Editing a nanobody against ribosomal protein bS6

The target was bS6, a protein of the small subunit of the bacterial ribosome. The site was a surface formed mostly by its beta strands, where aromatic and other nonpolar side chains lie among charged ones, together with a little of a neighbouring loop.

The target sequence: MKMRKYEMMVIFRPELSDEELDAQENLLKESVESKGGKWIETVKWGKRKFAYPIMKLTEGYYYIYYFYLPGSEVLNLKNEIKLNDKILRFMIVRKEEKRSVQ

The starting nanobody, 122 residues long: QVQLQESGGGLVQAGDSLRLSCTTSGSLFRIYFQGWFRQAPGEEREFGASISDLGSTNYADSVKGRFTISRDNAKNTVYLQMNSLKAEDTAVYYCAALDITLGGPPRRTYYWGQGTQVTVSS

Predicted structure:
């Protein structure tokens, strides 16, 4: 068992255009796939105001991504994301594999 | 506690329209992201549409142009207007609410409805 399913929430800076947000998604997809993972789904939740400012910003774009990734690569992915100045916050959660859903 | 209840599903013909409703109980309706997901038999649940508390909408490519999400804050209700329905739209449709808190470690909480069946016959 090498590959696990992950859910990743990412909050992007509010000034990014749709084109820049698409480019950010592509960078994350390339990073996951270059590490032997597989992209599953992107869920765009949209722009939302924060309850409190983050780095003096009052809003951001919320995305949730689903992908498979070798568990040994999760730290590497996190370290790459920490260097991305377009990302305000992120969280990666491992998902349990489930049987076929009816 | 947040509870979501879908309604409006049913059996329709290809090309028809159908409107789903999702009523939210609870005091925090206005601050949640709202969305619709769907699940065909033997498949994983997939994203359909979302609407933010600011009214920003997003759609999966497979439904863009045919489906419209909207919200009525006075009724604590989110709608999914589905036009030009196709057989591949057959699925159980789930309403979802997503609460994200950032005051400490990020947390996200999903609330799901029980689902409503939409069946599109040719």
């Amino acid at each position: 068992m090498k590959m696990r399913k992950y859910e990743m929430m990412v909050i992007f800076r509010p000034e990014l255009s749709d084109e820049e947000l698409d480019a950010q998604e592509n960078l994350l997809k390339e990073s996951v796939e270059s590490k032997g993972g597989k992209w599953i789904e992107t869920v765009k939740w949209g722009k939302r105001k924060f309850a409190y400012p983050i780095m003096k910003l009052t809003e951001g774009y919320y995305y949730i991504y689903y992908f498979y990734l070798p568990g040994s690569e999760v730290l590497n992915l996190k370290n790459e994301i920490k260097l991305n100045d377009k990302i305000l916050r992120f969280m990666i959660v491992r998902k349990e594999e489930k049987r076929s859903v009816q | 506690q947040v509870q979501l209840q879908e309604s409006g599903g049913g059996l329709v013909q290809a090309g028809d329209s159908l409107r789903l409703s999702c009523t939210t109980s609870g005091s925090l309706f206005r601050i949640y992201f709202q969305g619709w997901f769907r699940q065909a038999p033997g498949e994983e649940r997939e994203f359909g549409a979302s609407i933010s508390d600011l009214g920003s909408t997003n759609y999966a490519d497979s439904v863009k142009g045919r489906f419209t999400i909207s919200r009525d804050n006075a009724k604590n209700t989110v709608y999914l207007q589905m036009n030009s329905l196709k057989a591949e739209d057959t699925a159980v449709y789930y309403c979802a609410a997503l609460d994200i808190t950032l005051g400490g470690p990020p947390r996200r909480t999903y609330y799901w409805g029980q689902g409503t069946q939409v069946t599109v016959s040719s």

Residues are numbered straight along each chain, without an antibody numbering scheme. All structures and changes in binding described here came from computation, with nothing measured in the lab.

In the starting model, the nanobody's CDR1, CDR2 and framework gathered along the target strand running from E41 to K49, while CDR3 reached across to the target's E7, M9, I11 and M91. Each design was compared with the parent sequence, meaning the best one found up to that point. Edited positions always belong to the nanobody.

The first design combined F33I in CDR1 with L98Y in CDR3. F33 had rested against the target's W45, G46, R48 and Y62, and L98 also lay against W45. The pair was predicted to be very harmful, and no reliable binding arrangement emerged. Losing a flat ring at one position or adding a bulky one at the other could have spoiled the fit around W45, but the two effects could not be separated.

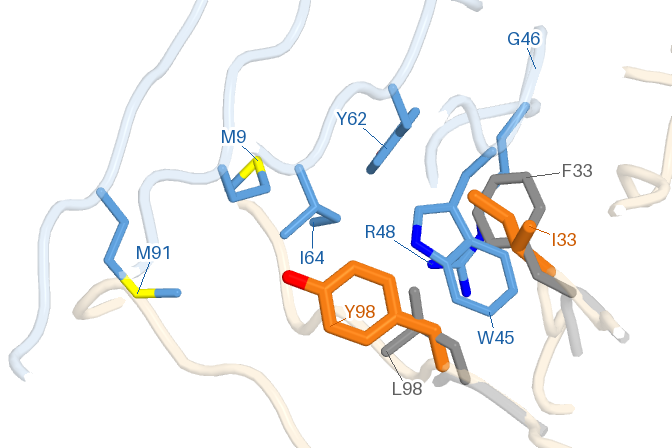
F33I and L98Y near the target's W45, R48 and Y62, with old side chains in gray, new ones in orange and target residues in blue. Dashes in these pictures mark polar contacts in a single prediction; a bond that most other predictions lack is treated as absent in the text.

The next design paired F33N with Y110F. Besides changing the ring at 33, it altered CDR3's Y110, which had hydrogen bonded to the target's E7 and Y66. It was far inferior by the score, and the model could not place it with confidence. Asparagine offers little nonpolar surface and phenylalanine lacks tyrosine's hydroxyl, so either edit might have removed something important.

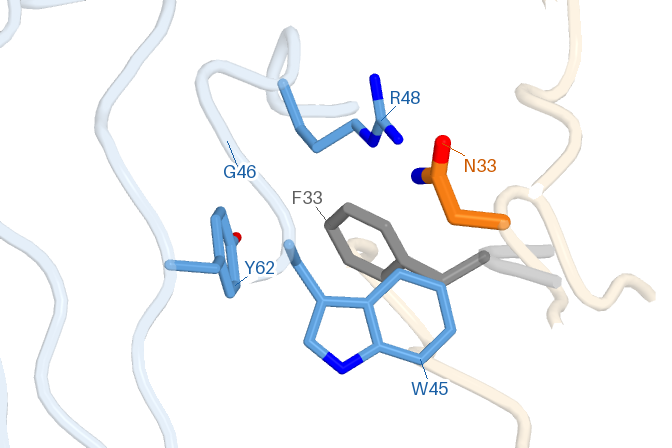
F33N with the target's W45, G46, R48 and Y62.

G35W put the largest side chain at a CDR1 position where glycine had only grazed the target's W45. The prediction was that this would do great harm, and the complex had no dependable structure. The space beside the glycine was probably already occupied, leaving nowhere for a second tryptophan to go.

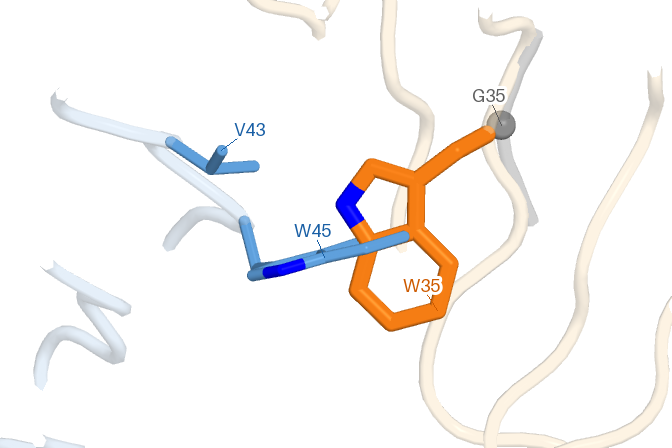
G35W laid onto the parent's pose, beside the target's V43 and W45.

F33Y, made alone, added just a hydroxyl to the ring that sat among the target's W45, G46, R48 and Y62. By the score it was greatly inferior, with no trustworthy pose. This suggested a closely fitted pocket with no room, or no partner, for a polar tip.

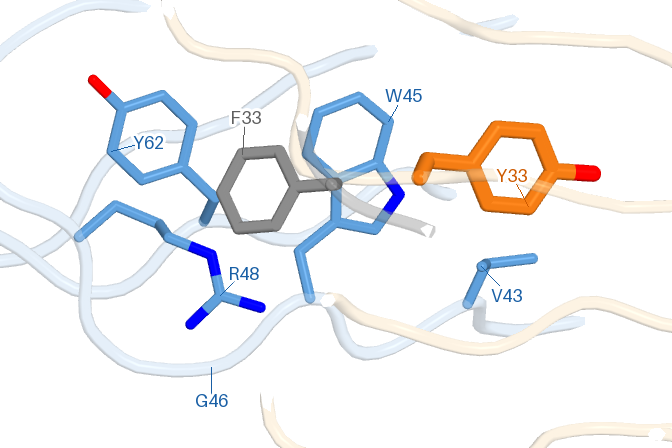
F33Y among the target's V43, W45, G46, R48 and Y62.

Another design joined F29S to Y110R. F29, in CDR1, had no lasting contact with the target, whereas Y110 held the hydrogen bonds to its E7 and Y66. Together the edits were predicted to be severely harmful, and the nanobody's placement became uncertain. Arginine could in principle pair with E7, but it may have been a poor substitute for a rigid ring. F29 may also have helped to shape its own loop.

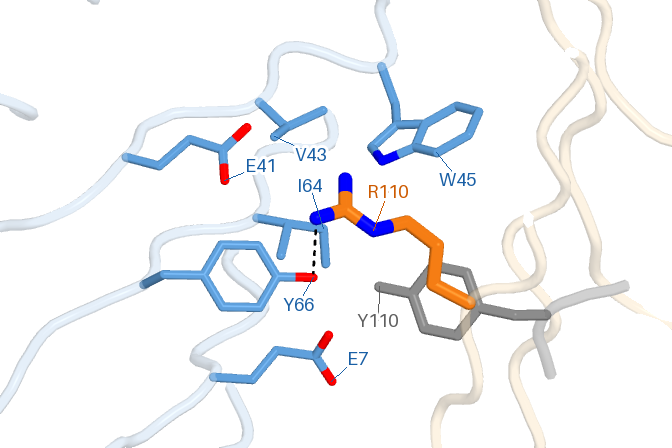
Y110R near the target's E7, W45 and Y66.

I100V trimmed one carbon from a CDR3 residue lying against the target's M9 and Y62. This design was superior by the score and became the parent sequence. Valine kept both contacts, while the nanobody's L98 reached the target's I64 and its P106 moved from the target's M91 to R89. The smaller side chain may have let the loop settle more comfortably.

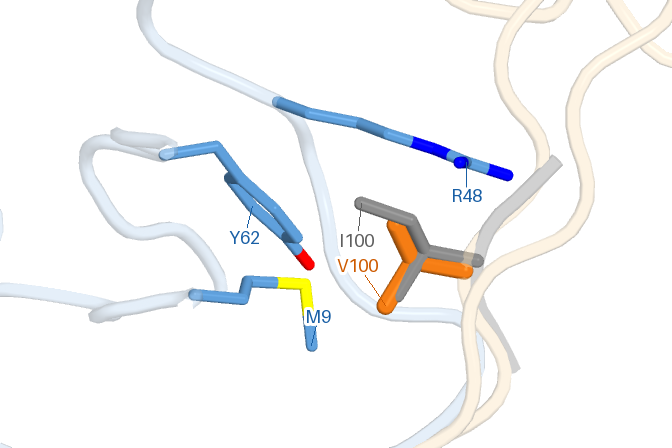
I100V with the target's M9, R48 and Y62.

L102M changed a CDR3 leucine that was nestled against the target's I11, F50 and I54. The edit was predicted to be harmful and was not kept. Methionine retained I11 and I54 and reached Y62 and R89, but let go of F50, and the nanobody's L98 lost the target's I64. A compact, branched side chain seemed to suit this nonpolar patch better than a long, flexible one.

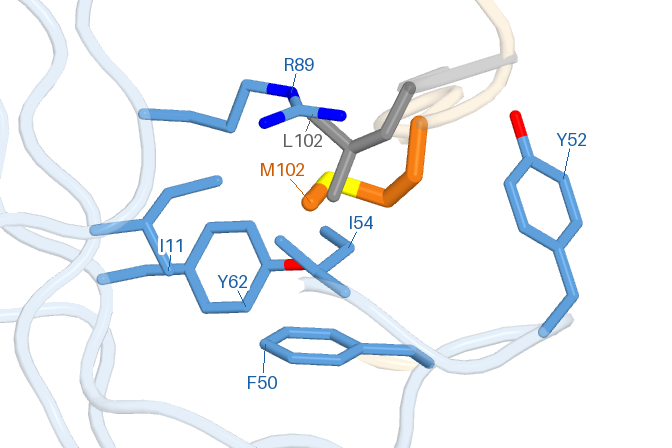
L102M near the target's I11, F50, I54, Y62 and R89.

G35Y came together with S50D. G35 had only brushed the target's W45, while S50, in CDR2, lay against that ring and hydrogen bonded to the backbone of the target's K44. The score put this design far below the parent sequence, and no convincing complex was found. Crowding at 35 was one plausible cause, and a negative charge tucked against W45 was another.

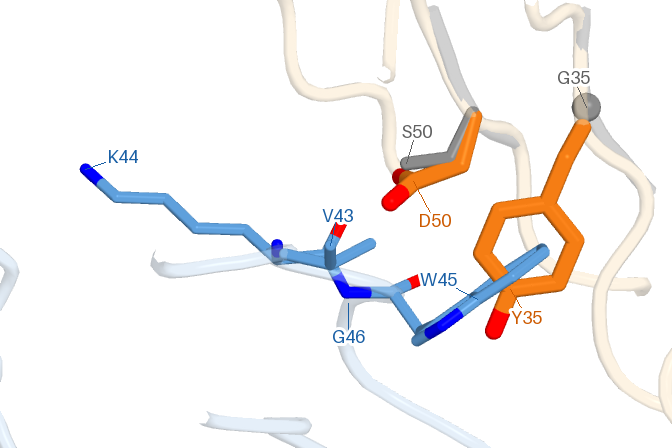
G35Y and S50D laid onto the parent's pose, along the target's V43, K44, W45 and G46.

P106I replaced a CDR3 proline that touched the target's R89. It was predicted to be helpful, and it joined I100V in the parent sequence. Isoleucine spread over R89, F90 and M91, and the nanobody's L102 and G104 formed backbone hydrogen bonds to R89. The contact between its L98 and the target's I64 was lost, as was the bond from its Y110 to Y66. Removing proline's constraint probably let the loop line up with the target, while the new side chain covered more nonpolar surface.

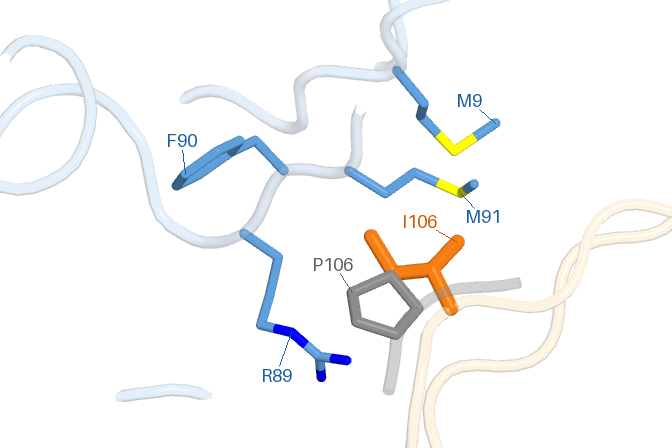
P106I with the target's M9, R89, F90 and M91.

R108G removed a CDR3 side chain with mixed surroundings. The arginine had made a salt bridge with the target's E7 and lain across M9 and M91, but it also sat near the like-charged K95. The design proved much inferior by the score. Glycine hardly reached M9, so the likely costs included uncovered methionines and a looser loop. The salt bridge went too, although its share of the loss was unclear.

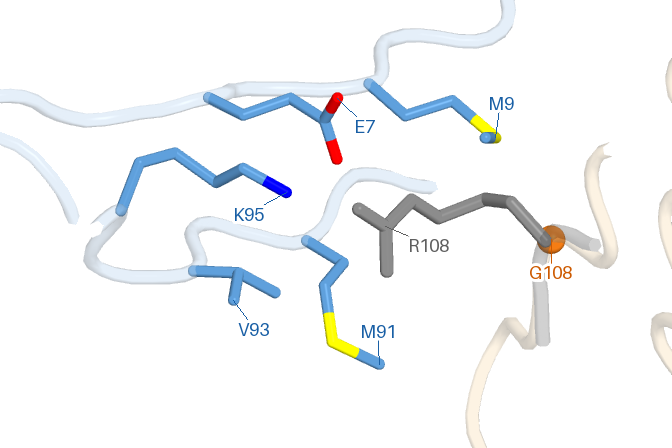
R108G near the target's E7, M9, M91 and K95.

L98E and G104D introduced two acidic residues into CDR3. L98 had leaned on the target's W45, and G104 had bonded through its backbone to R89. Major harm was predicted, with no credible pose to inspect. Glutamate may have placed a charge in a nonpolar spot, or aspartate may have resisted a backbone shape that glycine adopted easily.

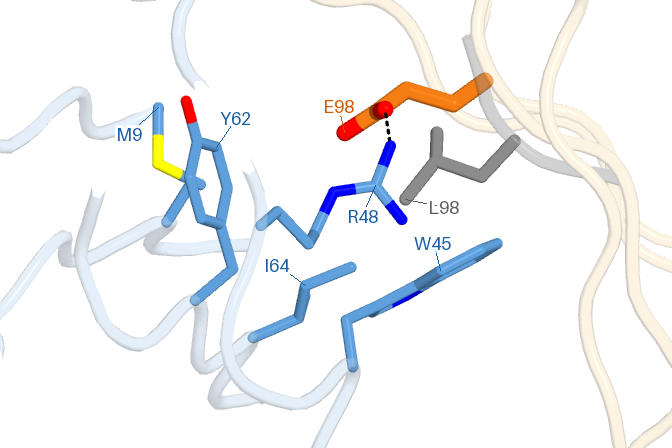
L98E near the target's W45, Y62 and I64.

S56H enlarged a CDR2 serine that had only skimmed the target's G46 and K47. The edit was predicted to be harmless but no real help, so the parent sequence stayed as it was. Histidine lay against G46, K47 and Y61 and hydrogen bonded to the backbone of K47. The contacts did not explain why this brought no gain.

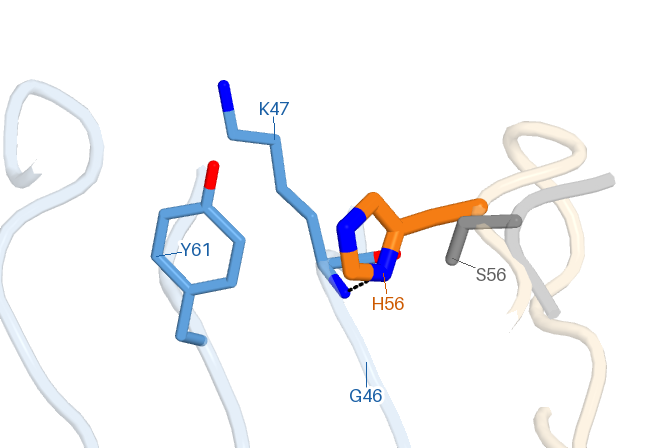
H56, from the edit S56H, beside the target's G46, K47 and Y61.

S50R was then combined with I106V. S50 had touched the target's W45 and bonded to the backbone of K44, and I106 had covered R89, F90 and M91. This design was inferior by a wide margin in the score, and its binding mode was unresolved. Forcing a long, charged side chain into serine's place looked the more disruptive change, though the shortening at 106 was never tested alone.

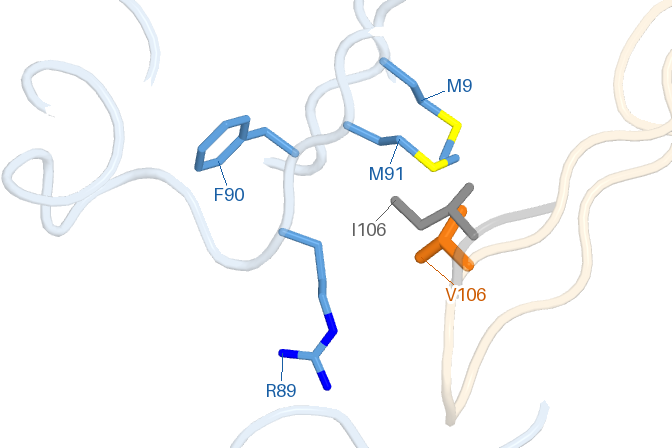
I106V with the target's M9, R89, F90 and M91.

G35Q offered a slimmer, polar side chain in place of the glycine at the edge of the target's W45. It was predicted to be highly harmful, again without a secure pose. Tryptophan, tyrosine and glutamine had now all fared badly here, the tyrosine as part of a pair, which pointed to a simple lack of room.

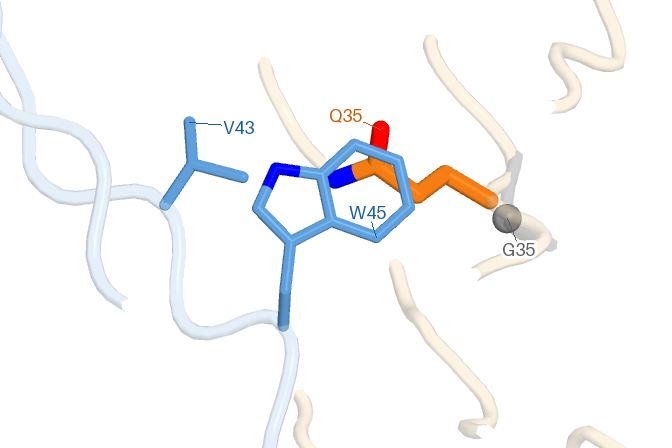
G35Q laid onto the parent's pose, next to the target's V43 and W45.

Y32S and R108L were made together. Y32, in CDR1, had no consistent target contact, while R108 paired with the target's E7, covered M9 and M91, and lay close to K95. The result was superior by the score, and both edits entered the parent sequence. Leucine stayed on the methionines, giving up the salt bridge along with the nearby like charge. The nanobody's S32 and R30 gained backbone hydrogen bonds to the target's R48, its I106 traded F90 for M9, its Y110 recovered Y66, and its F33 lost G46. Neither edit could be credited alone. Set beside R108G, however, the result suggested that position 108 needed nonpolar bulk more than charge.

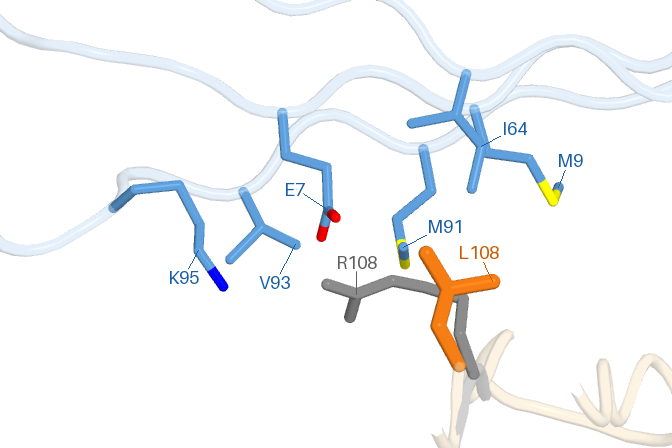
R108L with the target's E7, M9, M91 and K95.

F29S returned in combination with Y110I. F29 still made no regular contact with the target, and Y110 was bonded to its E7 and Y66. The prediction marked this design as very harmful. The nanobody shifted, its I110 settling on the target's W45 and I64 and its A96 meeting W45, while its R30, I31 and S32 all lost their backbone bonds to R48. Isoleucine could not supply tyrosine's hydrogen bonds, but F29S might equally have unsettled CDR1, since it lay right beside the residues that let go.

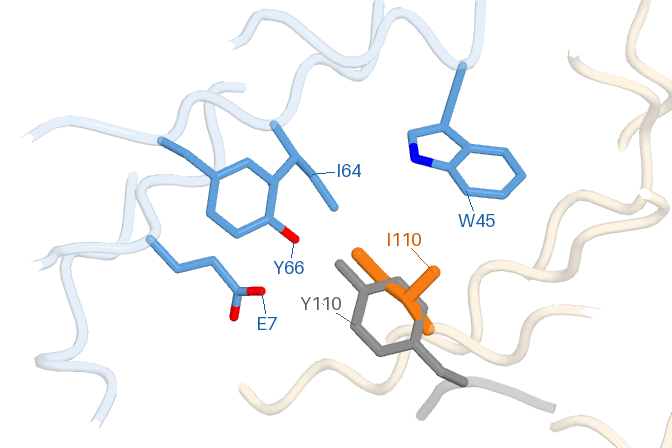
Y110I near the target's E7, W45, I64 and Y66.

The best design overall carried Y32S, I100V, P106I and R108L. It was far superior to the starting nanobody by the score, and its interface was predicted with confidence.

Its sequence: QVQLQESGGGLVQAGDSLRLSCTTSGSLFRISFQGWFRQAPGEEREFGASISDLGSTNYADSVKGRFTISRDNAKNTVYLQMNSLKAEDTAVYYCAALDVTLGGPIRLTYYWGQGTQVTVSS

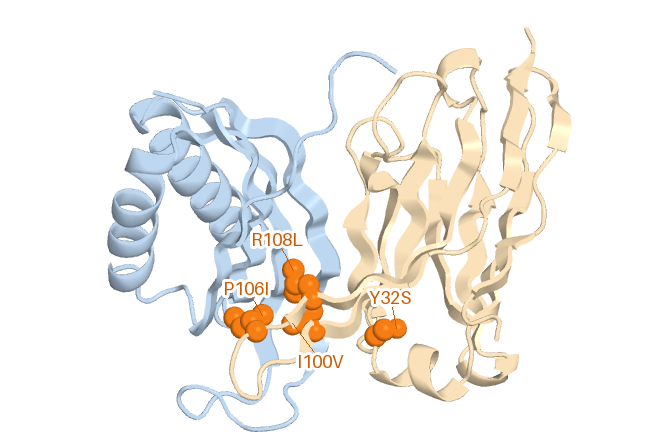
The final complex, with the target in pale blue, the nanobody in pale orange and the side chains that differ from the start as orange spheres.

For this target, the predictions favor a close, largely nonpolar fit around its W45, supplied by the nanobody's F33, F37, S50 and L98. They favor phenylalanine at 33, where even an added hydroxyl was costly, and glycine at 35. Large or charged residues at 50 and an acid at 98 look risky, although these were only tried in pairs.

Over the target's M9, I11, F50, Y62 and M91, the predictions favor branched nonpolar side chains in CDR3: valine at 100, leucine at 102, isoleucine at 106 and leucine at 108. Covering the methionines appeared to matter more than keeping a salt bridge to E7, and leaving them bare is best avoided.

Around that core, the modelled interface relied on backbone hydrogen bonds from the nanobody's 30 to 32 to the target's R48, and from its 102 and 104 to R89. Tyrosine at 110, bonded to the target's E7 and Y66, is the safest choice, as every design that replaced it fell sharply, though always alongside another edit. Extra contacts at 56 brought no predicted benefit.